The starting design is an antibody Fv that sits against a carrier domain-containing protein from an unclassified Marinomonas, holding it mainly through the heavy-chain loops.

Target: MSNYAASIPENKLALRSCLLSLLQGVNDLDEQENLVYYGLGSLQIMNLSIYWRNAGLAVNFIDLVKTPTLAAWWQLIEEKH

Starting design: VH: QVQLVQSGAEVKKPGSSVKVSCKASGYTYKRYFMHWVRQAPGQGLEWIGYIIPYDGDTEYNQNFKDKATITADESTNTAYMELSSLRSEDTAFYFCARQVRVIFYWGQGTTVTVSS VL: DIQLTQSPSSLSASVGDRVTMSCKSSQSSLLSQSKQDFLAWYQQKPGKAPKLLIYWASRLHSGVPSRFSGSGSGTDFTLTISSLQPEDIATYYCHQPFGGPTFGGGTKLEIK

This is the structural model for those sequences.
């Protein structure tokens, strides 16, 4: 299966699926819970930031690590003027 | 629809500077790249640099680090590119392009002519 | 850092012909985990801004005629027009986003 981390999630469910694919032994996650607590590593976050920037999402590693939750990351992805 | 409108044509003398503007209108994501691209007459496209207006982050093509300065005013949705120490070789069309995801939305281009 | 070399620099063909043009990158932009190439193809007509045709090496942009297709991966990429039309007179550029976006030198397409 292709690595969904290189594609910018089109909706919150897609982001959730992307994150679950990166985590071992996790079948469900609380969108407000710290992803590092679920075992998401800093290298994975760095790779996500690189993949997403190359796909045209204007975020960086610092933006992602400030509040590493599904909810916060979705807000960065969807937020518009 | 995203629409980009660039400032008008400029005629400048060698040694002077010029500031080109690019105003975005319409619905858009809060975070996007605004690129500047040069095209000399009859030549190809040459990337100059970008800014992310939301946080001011910039990146430049090495060939333009001492030539171009890119800025933005998020409150007016306007990006700027200033070219310094103009030479005749800087005569070109200059495009702004907003990148949202994989799609570039291009401005109409601004002609800068440098002649004595 | 990544250089894109397009060939040929100019090309002449007849309406209805199958046309191919090449873009070679100085290094692969593939991230090993994603296996996704971010190479894009643009069409530019004189006096106009470039228009996106193909993204991610092979994905056709919305509204682009199906006679356009992209192929290749790693360092070697091809744009194909399956049946050339008069309105396809343009210069075609490849483009990549890594290390700062870069464009190839272009392939100028003319119709006999």
């Amino acid at each position: 299966m292709s690595n969904y981390a290189a594609s910018i999630p089109e909706n919150k469910l897609a982001l959730r699926s992307c994150l679950l694919s990166l985590l071992q032994g996790v079948n469900d996650l609380d969108e407000q819970e710290n992803l590092v607590y679920y075992g998401l590593g800093s290298l994975q976050i760095m790779n996500l930031s690189i993949y997403w920037r190359n796909a045209g999402l204007a975020v960086n590693f610092i933006d992602l690590v400030k509040t590493p939750t599904l909810a916060a990351w979705w807000q960065l992805i969807e937020e518009k003027h | 629809q995203v629409q980009l409108v660039q400032s008008g044509a400029e005629v400048k003398k060698p040694g002077s500077s010029v500031k080109v503007s690019c105003k975005a209108s319409g619905y858009t994501y809060k975070r996007y790249f605004m690129h500047w691209v040069r095209q000399a007459p009859g030549q190809g496209l040459e990337w100059i640099g970008y800014i992310i207006p939301y946080d001011g982050d910039t990146e430049y093509n090495q060939n333009f680090k001492d030539k171009a300065t890119i800025t933005a005013d998020e409150s007016t949705n306007t990006a700027y590119m200033e070219l310094s120490s103009l030479r005749s070789e800087d005569t070109a069309f200059y495009f702004c392009a907003r990148q949202v995801r994989v799609i570039f939305y291009w401005g109409q281009g601004t002609t800068v002519t440098v002649s004595s | 850092d990544i250089q894109l070399t397009q060939s040929p620099s100019s090309l002449s063909a007849s309406v209805g012909d199958r046309v191919t043009m090449s873009c070679k990158s100085s290094q692969s932009s593939l991230l090993s985990q994603s296996k996704q190439d971010f190479l894009a193809w643009y069409q530019q007509k004189p006096g106009k801004a470039p228009k996106l045709l193909i993204y991610w090496a092979s994905r056709l942009h919305s509204g682009v005629p199906s006679r356009f297709s992209g192929s290749g991966s790693g360092t070697d990429f091809t744009l194909t027009i399956s049946s050339l039309q008069p309105e396809d007179i343009a210069t075609y550029y490849c483009h990549q986003p890594f290390g700062g976006p870069t464009f190839g030198g272009g392939t100028k397409l003319e119709i006999k």

Every structure here is predicted, and every effect comes from a computed assessment of the interface rather than a measurement. Binder residues carry the prefix H: or L: for the heavy or light chain and are numbered sequentially along each chain; target residues have no prefix.

CDR-H1 lies along the target's C-terminal tail, from Glu78 to His81, while H:Arg31 pairs with Asp63. H:Phe33 covers Arg53 and the loop from Gly56 to Ala58, and H:Asp57 forms a salt bridge with Arg53. In CDR-H3, H:Arg101 rests on Ile8 and hydrogen-bonds to the backbones of Gly56 and Ile77. The light chain touches a helix at Tyr51, Asn54 and Ala55.

Introducing H:Tyr29Ile into the binder sharply decreases its predicted affinity. The tyrosine lies against Glu78 and Lys80, and a shorter, branched side chain may fit that stretch poorly, though the variant cannot be placed reliably enough to tell. The starting design remains the reference, the best design so far and the base for the next substitution.

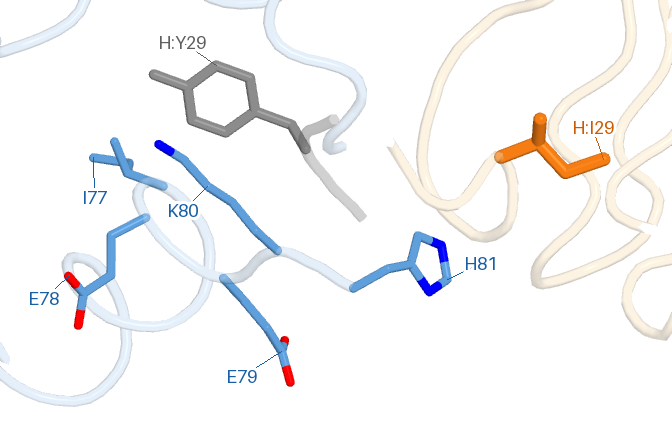
H:Tyr29Ile overlaid on the reference pose beside Ile77 to His81, with the old side chain gray, the new one orange and target residues blue. Here and below, any dashes link polar atoms that lie close in one sampled model; a bond that most other predictions lack is treated as absent in the text.

For the H:Arg101Leu and H:Val102Pro design, the predicted verdict is a greatly impaired binder. Leucine cannot reproduce the arginine's hydrogen bond to the Ile77 backbone, and proline, replacing a valine that only grazes Ala55, restricts the shape of CDR-H3. No dependable pose emerges to show which matters, and both are dropped.

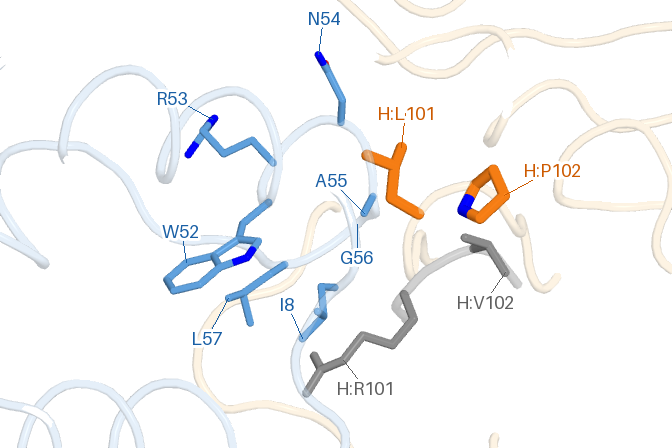
H:Arg101Leu and H:Val102Pro overlaid on the reference pose, near Ile8 and Trp52 to Leu57.

The H:Tyr29His and H:Gln99Arg substitutions boost predicted affinity. Histidine keeps a ring against Lys80 and bonds to His81 through its backbone. In CDR-H3, where glutamine only brushes Gly56, the longer arginine reaches the backbone of Asn54. These gains appear to outweigh the lost hydrogen bonds from H:Tyr27 to Lys80 and H:Lys30 to Glu79, although neither substitution can be credited alone. This design becomes the reference.

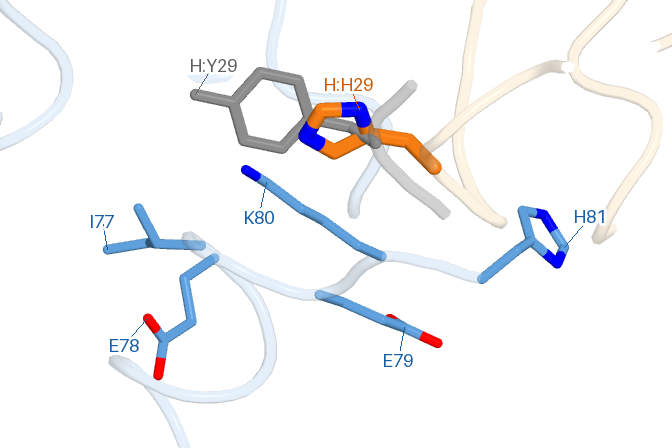
H:Tyr29His beside the target's tail, Ile77 to His81.

Introducing H:Arg31Lys and H:Ile52Ala greatly lowers modelled affinity. Both original residues touch Ala58, and the arginine now bridges to Asp63 and Glu79. Lysine keeps the charge without the broad guanidinium group, while alanine gives up hydrophobic surface. Either could be costly, but the variant's placement is uncertain. The reference stands.

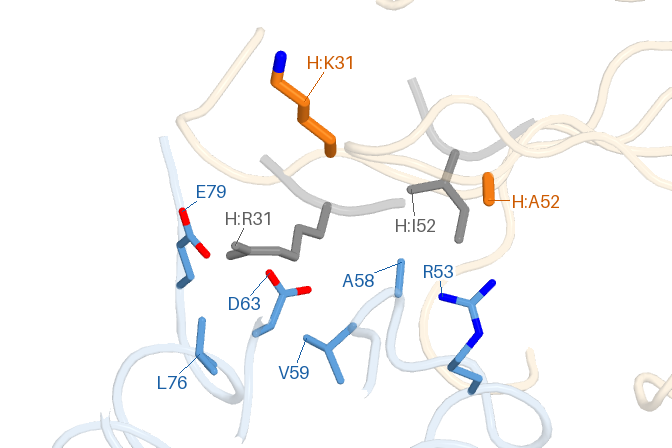
H:Arg31Lys and H:Ile52Ala overlaid on the reference pose, near Arg53, Ala58, Asp63 and Glu79.

The computed verdict on H:Arg101Asn is an impaired binder. Asparagine trades the bonds to Gly56 and Ile77 for bonds to the backbones of Ile8 and Ala55. The binder shifts, bringing H:Arg31 into backbone pairing with Ala58 and H:Tyr32 onto Leu57, but separating H:Asp57 from Arg53 and H:Lys30 from Glu79. Those losses may tip the balance, and the design is set aside.

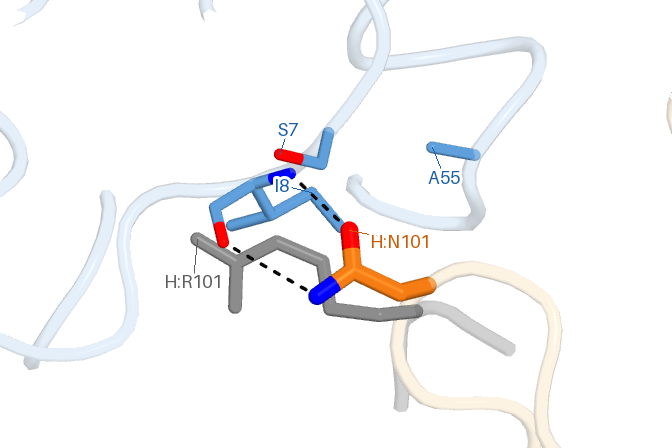
H:Arg101Asn near Ser7, Ile8 and Ala55, with the old binder overlaid on the new pose.

Together, H:Phe33Gln and H:Arg101Asn boost predicted affinity. Glutamine touches just Gly56, where phenylalanine spans Gly56 to Ala58. The asparagine again bonds to the Ile8 backbone, and the binder again moves: H:Arg31 pairs with the Ala58 backbone, while H:Tyr32 meets Leu57 and bonds to the Ile77 backbone. Only H:Phe33Gln separates this design from the previous one, so it helps in this setting, perhaps because removing the ring lets the shifted loops settle. Both substitutions enter the reference.

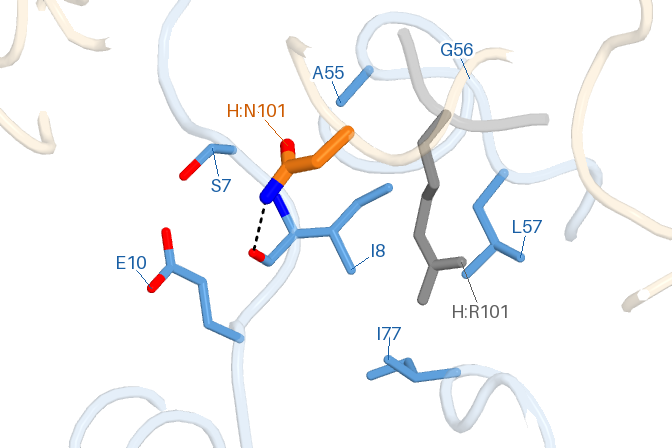
H:Arg101Asn among Ser7, Ile8, Ala55, Gly56 and Ile77.

Introducing L:Leu31Phe and L:Gly99Leu causes a large drop in expected affinity. In the current reference, the light chain holds the target's N-terminal segment, with L:Leu31 along Tyr4 to Ser7 and the L:Gly99 backbone bonded to Tyr4. The phenylalanine sits on Asn54 instead, the new leucine finds no lasting partner, and CDR-L1 loses backbone bonds to Ser2 and Tyr4. The added bulk probably displaces the segment, and neither change is kept.

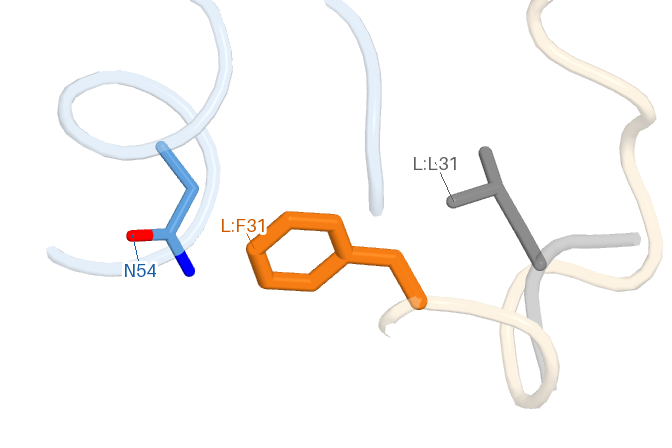
L:Leu31Phe beside Asn54, with the old binder overlaid on the new pose.

For H:Arg31Glu, the prediction is a severely impaired binder. The arginine lies against Leu57 and Ala58, bonds to the Ala58 backbone and pairs with Asp63. Glutamate would face that aspartate with a like charge, a plausible reason why no reliable pose is found. The reference keeps arginine.

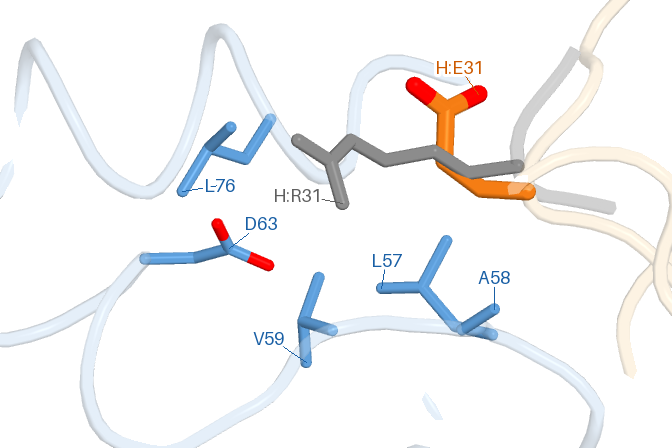
H:Arg31Glu with Leu57, Ala58, Val59, Asp63 and Leu76.

The H:Gln33Asp and L:Arg59Tyr substitutions strongly compromise predicted affinity. Aspartate would put a charge where glutamine rests on Gly56, and tyrosine cannot replace the arginine's salt bridge to Glu10. The complex is too uncertain to separate these possible costs, and the pair is discarded.

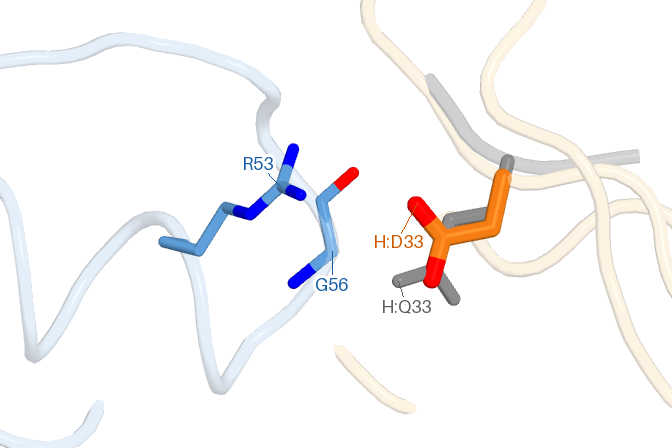
H:Gln33Asp near Arg53 and Gly56.

Introducing L:Ser28Met and L:Gln33Trp steeply decreases computed affinity. Methionine loses the serine's contact with Met1. Tryptophan lies against Ala6, Tyr51 and Asn54, but the glutamine's hydrogen bonds to Ala5 and Tyr51 disappear, and neighbouring residues release Ser2, Tyr4 and Ala5. A larger hydrophobic surface seems a poor exchange for this polar fit, so the reference is unchanged.

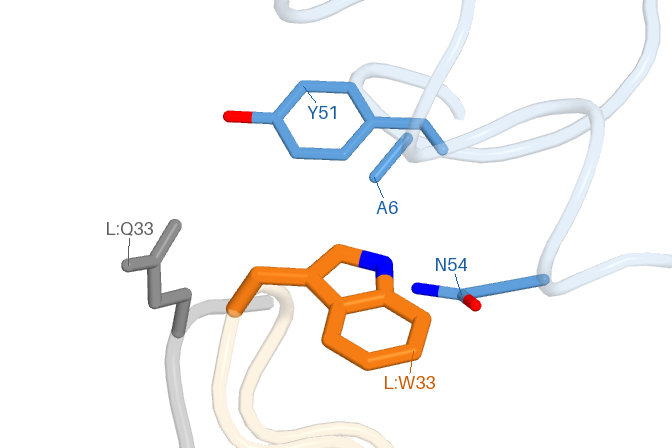
L:Gln33Trp near Ala6, Tyr51 and Asn54, with the old binder overlaid on the new pose.

The L:Gln36Glu design is predicted to be a roughly equivalent binder. Glutamate turns a glancing contact with Ser7 into a hydrogen bond, but also brings negative charge close to Glu10. The effects may cancel, and the substitution is not carried forward.

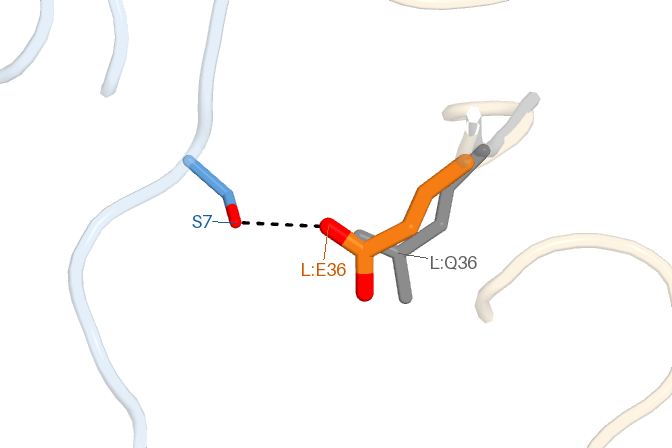
L:Gln36Glu beside Ser7.

The H:Lys30Ser substitution boosts modelled affinity. Although the lysine pairs with Glu79 in the starting design, it has no stable partner in the current reference. Serine hydrogen-bonds to Glu79, and elsewhere L:Ser34 gains contact with Ala6. A small residue appears to suit the loop's present position better than a long, flexible one, even beside an acid. This design becomes the reference.

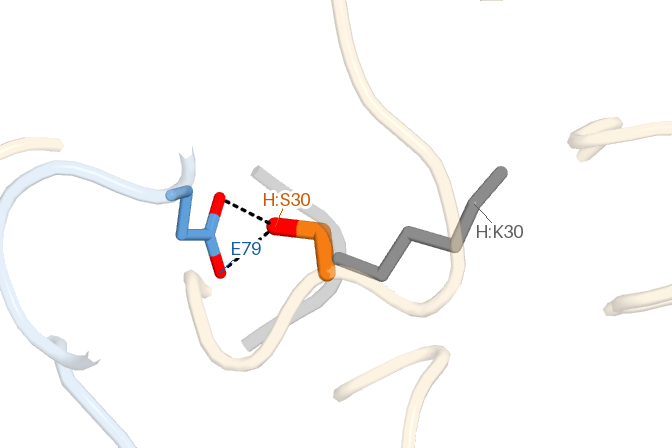
H:Lys30Ser beside Glu79.

Introducing H:Arg31Lys and L:Phe38Leu greatly reduces predicted affinity. Lysine preserves the Asp63 salt bridge and the backbone pairing with Ala58, but loses the arginine's side-chain bond to Ala58 and its contact with Leu76. Leucine fails to replace the ring against Ser2 and Tyr4, and the hold on Met1 and Ala5 also loosens. Both chains may contribute to the decline, and neither substitution is retained.

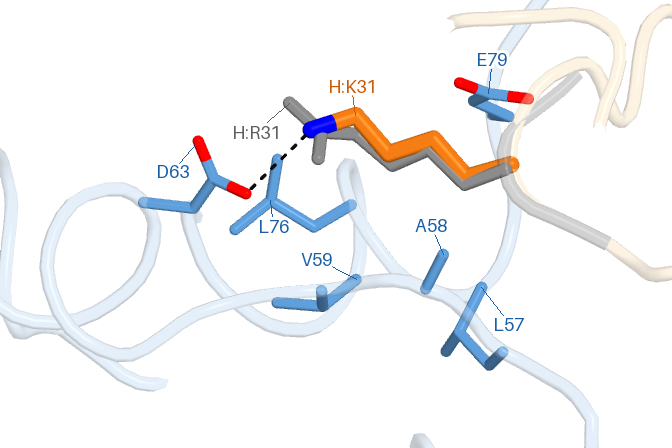
H:Arg31Lys with Leu57, Ala58, Asp63, Leu76 and Glu79.

For H:Tyr27Phe with H:Ser30Gly, the computed verdict is an about equivalent binder. Glycine gives up the hydrogen bond to Glu79, and H:Thr28 no longer rests on His81. In apparent compensation, phenylalanine settles more fully onto Glu79 and Lys80, while H:His29 bonds to the backbones of Leu76 and Glu78. The tail seems to accept more than one arrangement, and the reference stays.

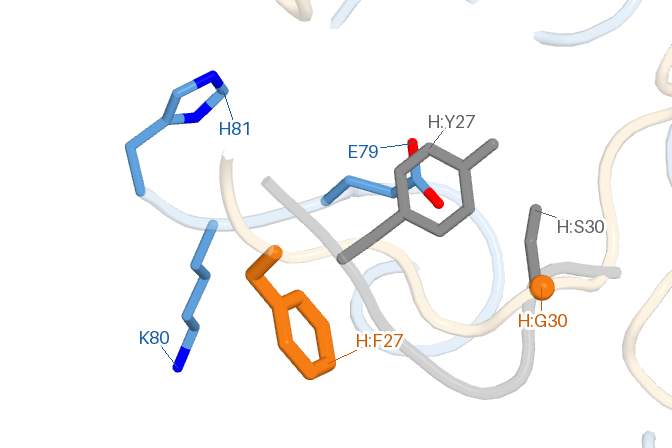
H:Tyr27Phe and H:Ser30Gly beside Glu79, Lys80 and His81.

The H:Ser30Ala and L:Trp56Gln substitutions severely compromise expected affinity. Alanine lacks the hydroxyl that bonds to Glu79, and glutamine keeps neither the tryptophan's contact with Ser7 nor its bond to Glu10. CDR-L1 also slips from Met1, Ala5 and Ala6. Since the previous design tolerates losing the serine, the tryptophan is the likelier cause, though it is not tested alone. Both changes are dropped.

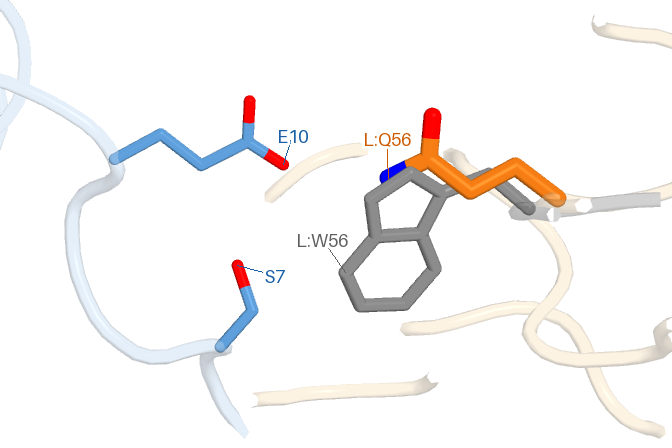
L:Trp56Gln near Ser7 and Glu10.

Introducing L:Ser29Asp decreases predicted affinity. The serine only skims Ser2 and the aspartate has no consistent partner, so local contacts explain little. The binder does move, gaining a contact between L:Gln36 and Asn3 while L:Ser28 leaves Met1, L:Leu31 leaves Tyr4 and H:Thr28 lifts from His81. The effect may therefore be indirect. The reference keeps serine.

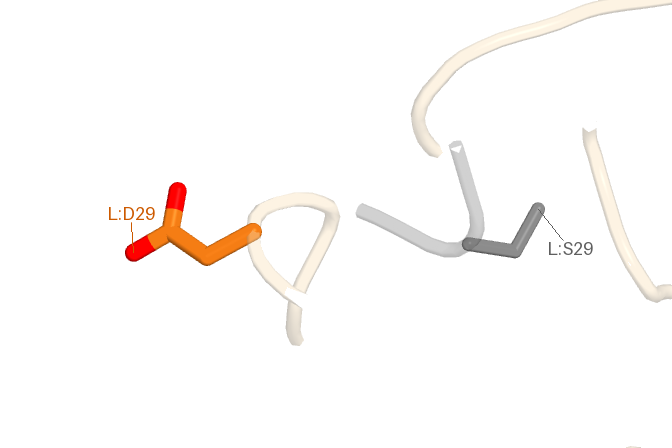
L:Ser29Asp with the old binder overlaid on the new pose and no target residue near enough to show.

The verdict on H:Tyr27Leu with H:Arg99Asn is a much weaker predicted binder. Leucine, like tyrosine, hardly engages the tail. Asparagine still touches Gly56 but lacks the arginine's reach to Ala55 and the Asn54 backbone. As the binder repositions, new bonds from H:Gln33 to Arg53 and H:Val102 to Ala55 come at the expense of contacts with Met1, Glu79 and His81. The pair is not adopted.

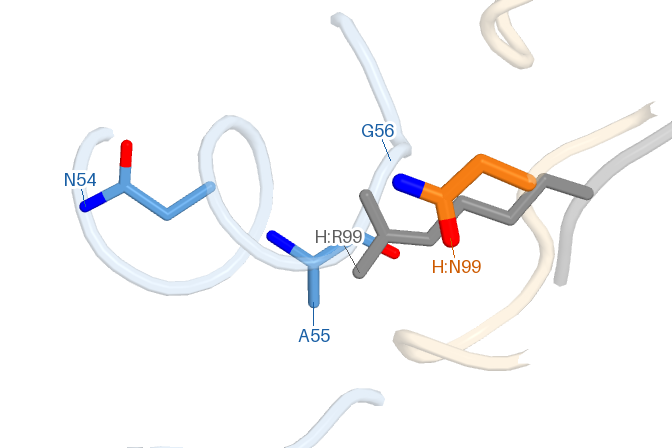
H:Arg99Asn beside Asn54, Ala55 and Gly56.

The H:Tyr32Trp and H:Arg99Ile substitutions heavily compromise modelled affinity. The tyrosine lies against Leu57 and Glu79 and bonds to the Ile77 backbone, a fit that the larger tryptophan may not reproduce. Isoleucine's side chain cannot bond to Asn54 as arginine's does. Without a trustworthy pose these remain inferences, and the reference holds.

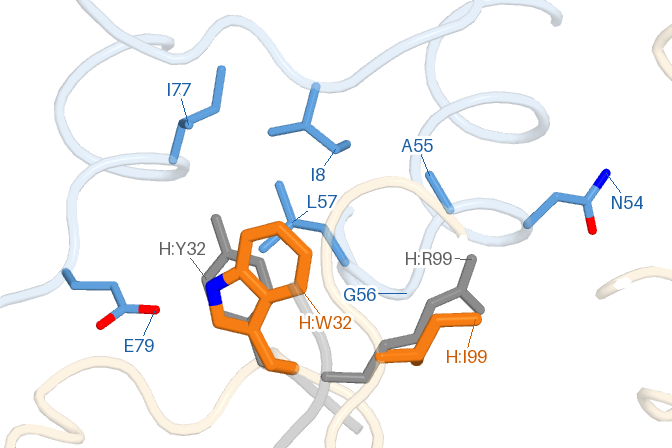
H:Tyr32Trp and H:Arg99Ile among Ile8, Asn54 to Leu57, Ile77 and Glu79.

The best design overall carries H:Tyr29His, H:Lys30Ser, H:Phe33Gln, H:Gln99Arg and H:Arg101Asn. Its interface is modelled with confidence, and it is predicted to bind far better than the starting design.

Final design: VH: QVQLVQSGAEVKKPGSSVKVSCKASGYTHSRYQMHWVRQAPGQGLEWIGYIIPYDGDTEYNQNFKDKATITADESTNTAYMELSSLRSEDTAFYFCARRVNVIFYWGQGTTVTVSS VL: DIQLTQSPSSLSASVGDRVTMSCKSSQSSLLSQSKQDFLAWYQQKPGKAPKLLIYWASRLHSGVPSRFSGSGSGTDFTLTISSLQPEDIATYYCHQPFGGPTFGGGTKLEIK

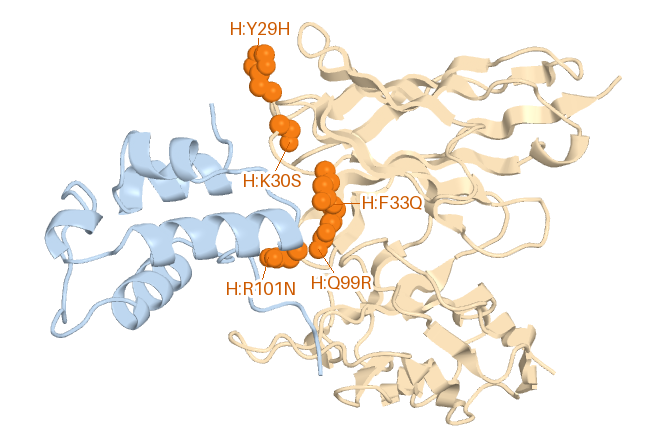
The final complex, with the target pale blue, the binder pale orange and the substituted side chains as orange spheres.

The predictions favor a binder that meets this target's exposed backbone with well-placed polar groups. At the centre, they favor H:Arg31 against Ala58 and Asp63, with H:Tyr32 against Leu57 and Ile77 and the long H:Arg99 reaching Asn54. H:Asn101, bonded to Ile8, is favored alongside H:Gln33 but not alongside the original phenylalanine. Near the tail, they favor a small residue such as H:Ser30 and a ring such as H:His29.

On the light chain, the predictions favor preserving the hold on the target's N-terminal segment: L:Leu31 along Tyr4 to Ser7, polar L:Gln33 at Ala5, aromatic L:Phe38 and compact L:Gly99 at Tyr4, and L:Trp56 and L:Arg59 at Glu10. Much of the evidence on both chains comes from paired substitutions, so individual contributions are uncertain. The changes to avoid are negative charge facing Asp63, extra bulk against the N-terminal segment, and shorter replacements for H:Arg31 and H:Arg99, whose side chains reach the target's backbone.